Q: The target is a gamma-glutamylcyclotransferase AIG2-like domain-containing protein from Synechococcales, possibly just one domain of it: MELLFVYGSLRQGCTAHHLLDGCHRLSDGVLAASELIDHAGYPMLTAGVGDVNGEVYRVDPSQWPALDAWEEAPQVYERVKRPLVDGRLVWVYQRPSRASESWSTR

The starting design is a 69-residue minibinder: MMSVEEELAEVRREFEAARRRAGGAPPSSAFSYFLRPALQATSEELKARYLPMLVELLRRYRARLEAAQ

This is the structural model for those sequences.
């Protein structure tokens, strides 16, 4: 069982939330050193100087194909595992890195 | 007044028309992925949950085609 952090269309009351039907919702979380940018009318998480609040869900492995399809991963969003401020490790859909091109700070 | 079934059929027709106009070039696996469960859903309530997603995926597809020109 894995955790998913959501901050856009997958949130409760939003367009794609039904893809998380049956998932257990946990305490909301905060992702540090981040900010949201606009991508074609959708929020997209990227590195930044702020905090991003979001909802956290427990997801079954069978749900990833539908979630990845909606987020059009890995082409539009990439799914990576990151720690929340409270220490929980969560999957998050965020701005793709230049991928295998890793940023020059490597 | 259109039913959910009629709206799904309309969105599907619009998607296929956009694909034909573009020569079938870029596939939209996301649209196809969600069209299937929308058609298979047994109640109008379930179909209605998928409809706004398909409308949005069509919008994304059209935008992608425009950007590629």
């Amino acid at each position: 069982m894995e955790l998913l952090f959501v901050y856009g269309s997958l949130r409760q009351g939003c367009t794609a939330h039904h893809l998380l039907d049956g998932c257990h919702r946990l305490s909301d979380g905060v992702l540090a050193a981040s900010e949201l940018i606009d991508h074609a009318g959708y929020p997209m998480l990227t590195a930044g100087v702020g905090d991003v609040n979001g909802e956290v869900y427990r997801v079954d492995p069978s749900q990833w194909p539908a979630l990845d399809a909606w987020e059009e991963a890995p082409q539009v969003y990439e799914r990576v595992k990151r720690p929340l401020v409270d220490g929980r490790l969560v999957w998050v859909y965020q701005r793709p890195s230049r991928a295998s091109e890793s940023w020059s700070t490597r | 007044m259109m039913s959910v079934e009629e709206e799904l059929a309309e969105v599907r027709r619009e998607f296929e028309a956009a694909r034909r106009r573009a020569g079938g070039a870029p596939p939209s696996s996301a649209f196809s992925y969600f069209l299937r469960p929308a058609l298979q859903a047994t109640s109008e309530e379930l179909k209605a949950r998928y409809l706004p997603m398909l409308v949005e995926l069509l919008r994304r597809y059209r935008a992608r085609l425009e950007a590629a020109q």

How does it sit on the target?

A: All structures here are computed, and every verdict on binding comes from prediction rather than measurement. The binder's second helix lays Tyr33 and Phe34 against the target helix carrying Ala66, Ala69 and Trp70. Its third helix runs from the target's His18 and Asp21, past Trp70, to Tyr42 and Glu72.

Q: What does mutating the binder's arginine 49 to tyrosine do?

A: Arg49, in the third helix, rests on target His18 and forms a salt bridge with Asp21. The mutant shows a large predicted loss. It has no reliable placement, perhaps because a rigid, neutral ring fits poorly and cannot replace the charge pair.

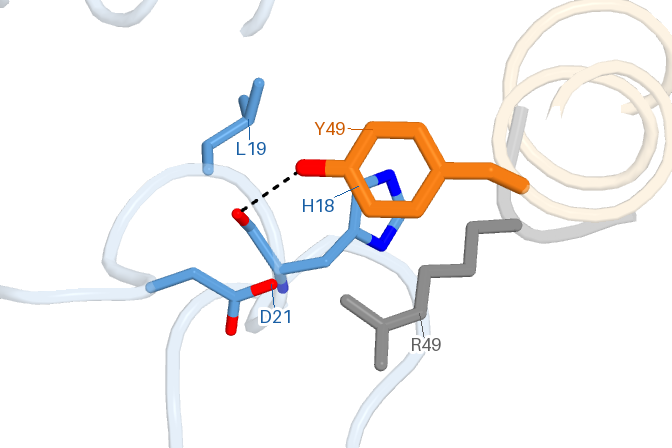
Arginine 49 to tyrosine, with the old side chain gray, the new one orange, and target His18, Leu19 and Asp21 blue. Each close-up shows one of several predicted models, with close polar atoms joined by dashes; a bond that most other predictions lack is treated as absent in the text.

Q: And tyrosine 33 to glycine?

A: Tyr33 covers target Pro65, Ala66 and Ala69, and hydrogen-bonds to the Ala66 backbone. Computed binding goes down sharply. No convincing complex emerges, probably because glycine removes the packing and loosens the helix.

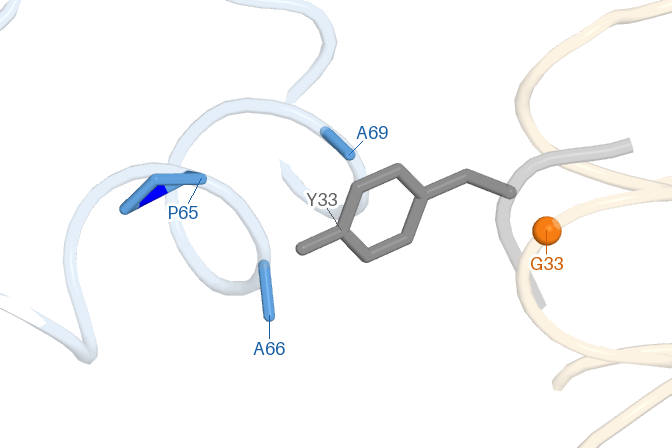
Tyrosine 33 to glycine, beside target Pro65, Ala66 and Ala69.

Q: What about tyrosine 33 to methionine?

A: Replacing the same ring this way is predicted to weaken binding. Methionine keeps both target alanines but loses Pro65 and the hydrogen bond, suggesting that a flexible hydrophobic chain does only part of the job.

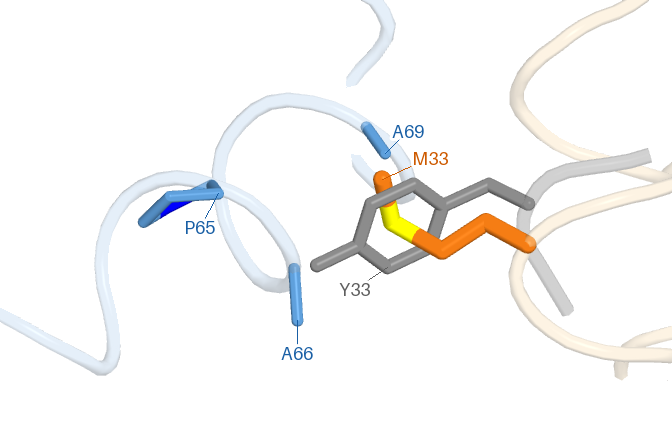
Tyrosine 33 to methionine, beside target Pro65, Ala66 and Ala69.

Q: How does methionine 53 to glutamine fare?

A: Met53, in the third helix, nestles against target His18, Leu19 and Trp70. The mutation is predicted to impair binding severely. The binder's position becomes uncertain; a polar amide is probably costly to bury in this largely hydrophobic patch.

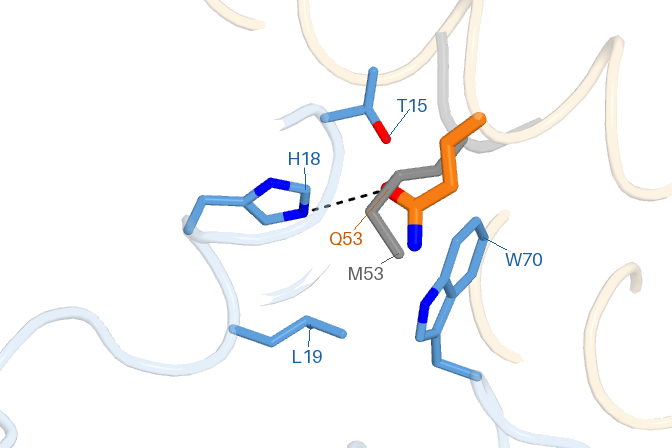
Methionine 53 to glutamine, among target Thr15, His18, Leu19 and Trp70.

Q: What happens with phenylalanine 34 to proline?

A: Phe34 touches target Leu19, Ala66, Ala69 and Trp70. The predicted loss is large, leaving no dependable pose. Proline removes the aromatic surface and likely distorts the second helix.

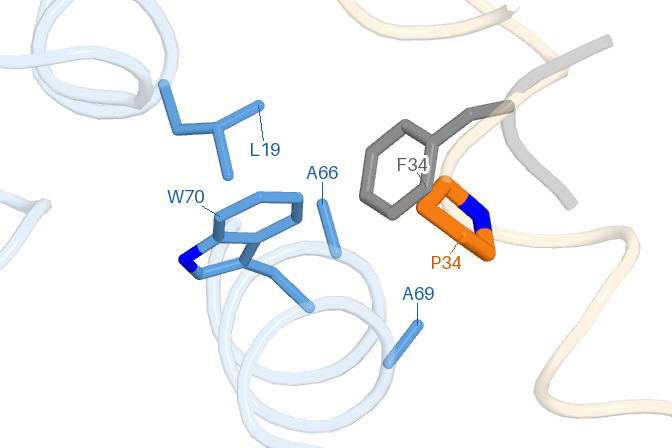
Phenylalanine 34 to proline, laid onto the earlier design's pose, with target Leu19, Ala66, Ala69 and Trp70.

Q: And phenylalanine 34 to tyrosine?

A: This adds a hydroxyl to the ring in that same patch, and the mutant is predicted to bind more weakly. Tyr34 trades packing against target Ala66 for a hydrogen bond to its backbone, while binder Arg60 gains one to target Tyr42. These bonds may not repay the cost of stripping water from the hydroxyl.

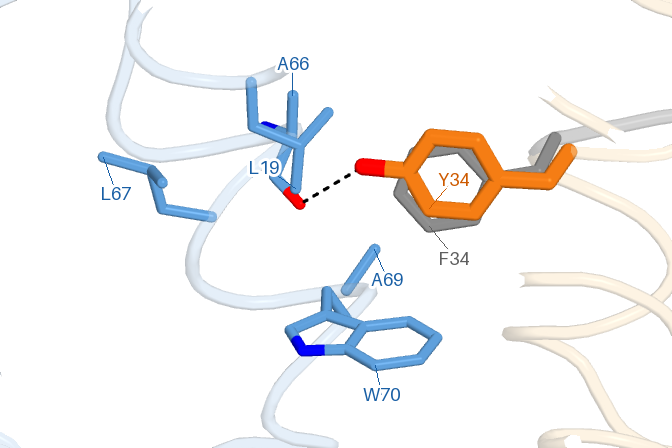
Phenylalanine 34 to tyrosine, among target Leu19, Ala66, Leu67, Ala69 and Trp70.

Q: What about methionine 53 to leucine?

A: The starting methionine contacts target His18, Leu19 and Trp70. This mutation is predicted to strengthen binding and joins the best design so far. Leu53 keeps Leu19 and Trp70 and meets Thr15 and Ala16 instead of His18, while binder Arg49 gains a backbone hydrogen bond to His18. Branched and nonpolar, leucine plausibly fits more snugly, without glutamine's burial cost.

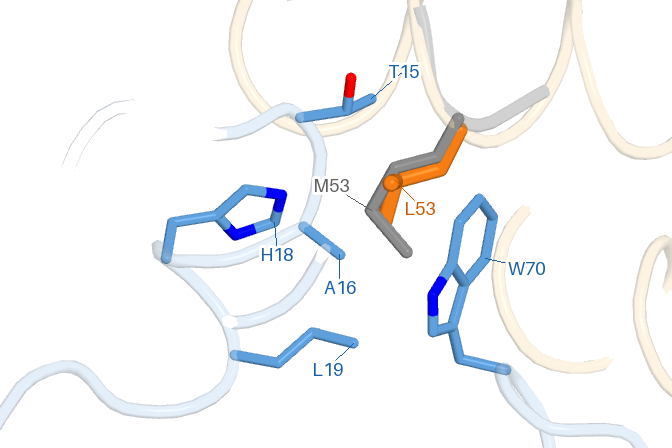
Methionine 53 to leucine, among target Thr15, Ala16, His18, Leu19 and Trp70.

Q: What does glutamine 40 to glycine do?

A: Gln40, in the binder's second helix, has no lasting contact with the target. Computed binding goes up, so Gly40 is carried forward with Leu53. Glycine makes no steady contact either, and binder Tyr50 and Glu56 stop packing against target His18 and Tyr42, respectively. The contacts do not explain the gain.

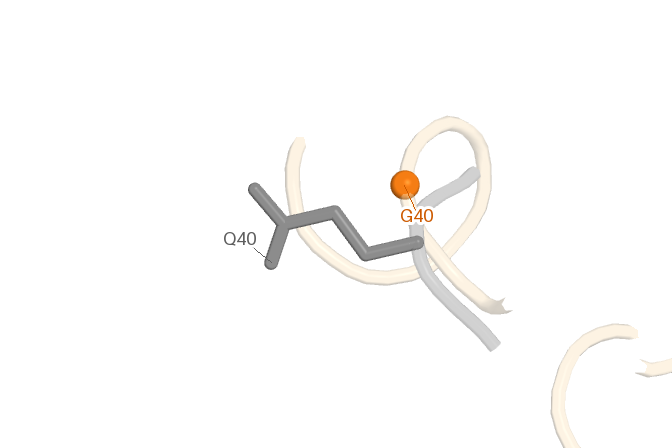
Glutamine 40 to glycine, with no target residue close enough to draw.

Q: And arginine 49 to serine?

A: Arg49 now has its backbone bond and packing with target His18, plus the Asp21 salt bridge. Serine brings a large predicted loss. Only the His18 packing survives, which suggests that the polar links matter.

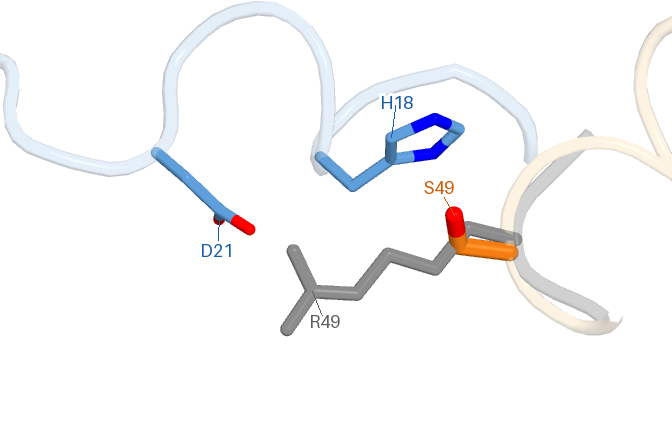
Arginine 49 to serine, near target His18 and Asp21.

Q: How about arginine 60 to leucine?

A: Arg60, in the third helix, lies against target Tyr42 and Trp70, hydrogen-bonds to the Trp70 backbone and pairs with Glu72. The mutant is predicted to bind far more weakly. It cannot be placed with confidence, presumably because leucine supplies neither the charge nor the hydrogen bond.

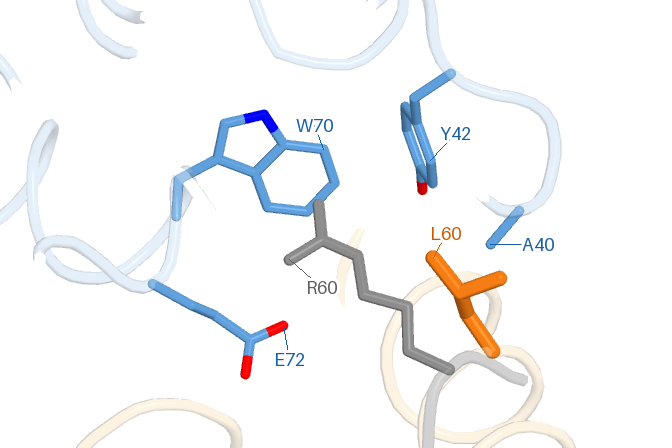
Arginine 60 to leucine, laid onto the earlier design's pose, with target Ala40, Tyr42, Trp70 and Glu72.

Q: What comes of arginine 49 to leucine?

A: The arginine engages target His18 and Asp21, and computed binding goes down when leucine replaces it. The salt bridge is gone, but the packing and backbone bond to His18 remain, which may explain why leucine costs less than serine.

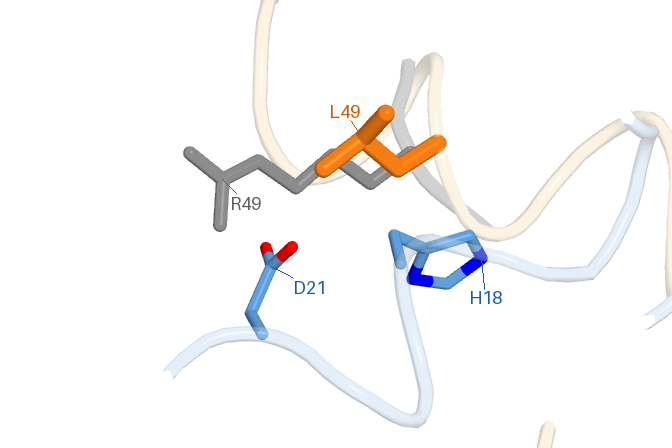
Arginine 49 to leucine, near target His18 and Asp21.

Q: And glutamate 56 to lysine?

A: Glu56, in the third helix, hydrogen-bonds to target Tyr42 and leans on Trp70. Reversing its charge is predicted to weaken binding greatly, and no clear pose remains. Lysine cannot accept a hydrogen bond from tyrosine and may repel the binder's nearby arginines.

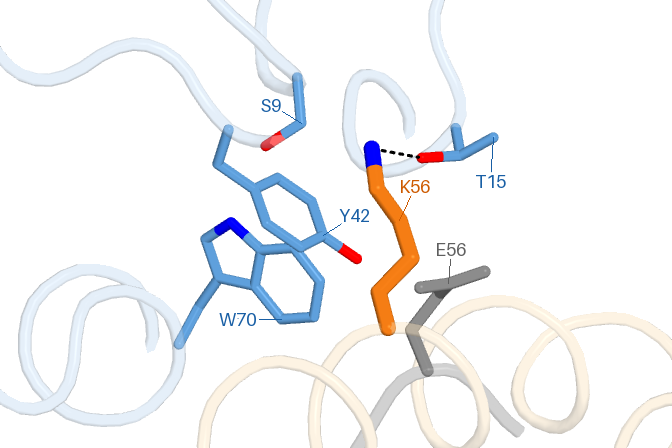
Glutamate 56 to lysine, among target Ser9, Thr15, Tyr42 and Trp70.

Q: What about glutamate 56 to phenylalanine?

A: The same contacts with target Tyr42 and Trp70 are in play. The predicted loss is again large, with no trustworthy placement. Together, these mutants suggest that the site needs a modestly sized hydrogen-bond acceptor, despite its aromatic neighbours.

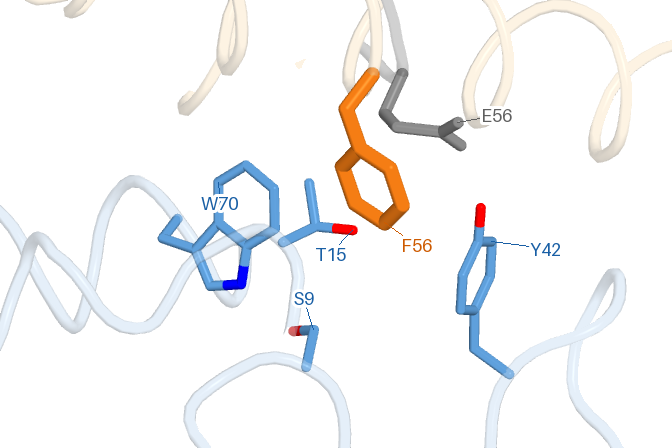
Glutamate 56 to phenylalanine, among target Ser9, Thr15, Tyr42 and Trp70.

Q: How does serine 43 to threonine turn out?

A: Ser43, early in the binder's third helix, makes no persistent target contact. The mutation is predicted to improve binding, and Thr43 enters the best design so far. It has no steady partner on the target either, so the contacts leave the reason open.

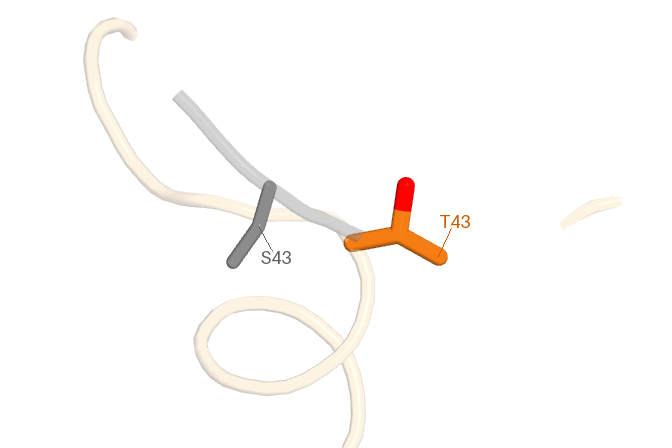
Serine 43 to threonine, with the old binder laid onto the new pose and no target residue near enough to draw.

Q: With Thr43 in place, what does arginine 49 to serine do?

A: Arg49 still holds target His18 and Asp21. Computed binding again goes down steeply, this time without a credible pose. Serine is probably too short, as well as uncharged, to stand in for arginine.

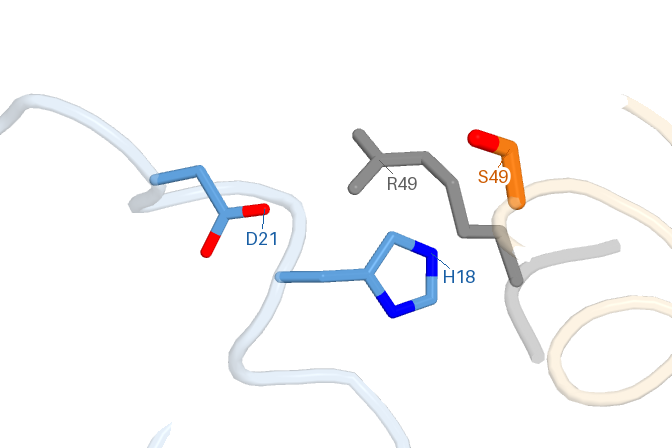
Arginine 49 to serine, beside target His18 and Asp21.

Q: And arginine 59 to tyrosine?

A: Arg59, in the third helix, hydrogen-bonds to the backbone of target Ala40. The result is a predicted loss. Tyr59 finds no stable contact, although binder Glu56 gains packing and a hydrogen bond with target Thr15. That apparently does not make up for arginine's reach to the Ala40 loop.

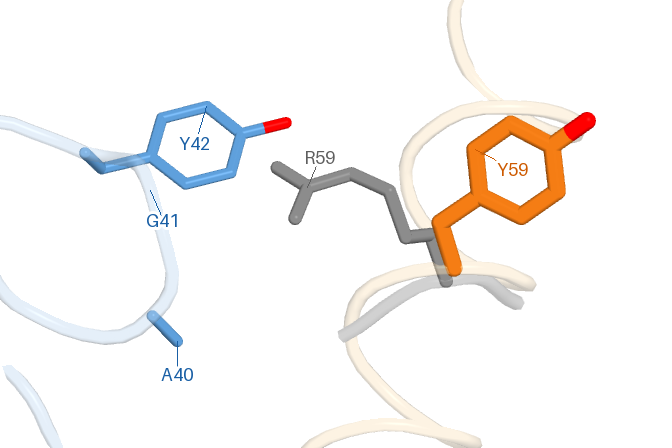
Arginine 59 to tyrosine, near target Ala40, Gly41 and Tyr42.

Q: Which design is best overall?

A: It combines methionine 53 to leucine, glutamine 40 to glycine and serine 43 to threonine: MMSVEEELAEVRREFEAARRRAGGAPPSSAFSYFLRPALGATTEELKARYLPLLVELLRRYRARLEAAQ

Its interface is modelled with confidence, and it is predicted to bind far more tightly than the starting design.

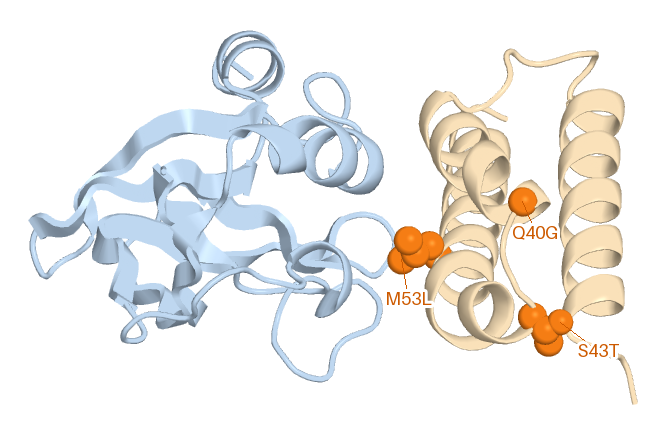
The final complex, with the target pale blue, the binder pale orange and the side chains that differ from the start as orange spheres.

Q: What does this target want from a binder?

A: The predictions favor a hydrophobic centre around target Leu19, Ala69 and Trp70, with tyrosine at binder position 33, phenylalanine at 34 and leucine at 53. Around it they favor matched polar partners: binder Arg49 for target His18 and Asp21, Glu56 for Tyr42, Arg59 for the Ala40 backbone, and Arg60 for Trp70 and Glu72. Binder Ala30, Leu57 and Arg64 also touch the target but are untested, while Gly40 and Thr43 are favored without steady contacts.

They disfavor added polarity at 34 or 53, glycine at 33, proline at 34, a positive or aromatic side chain at 56, and neutral replacements for the arginines at 49, 59 and 60.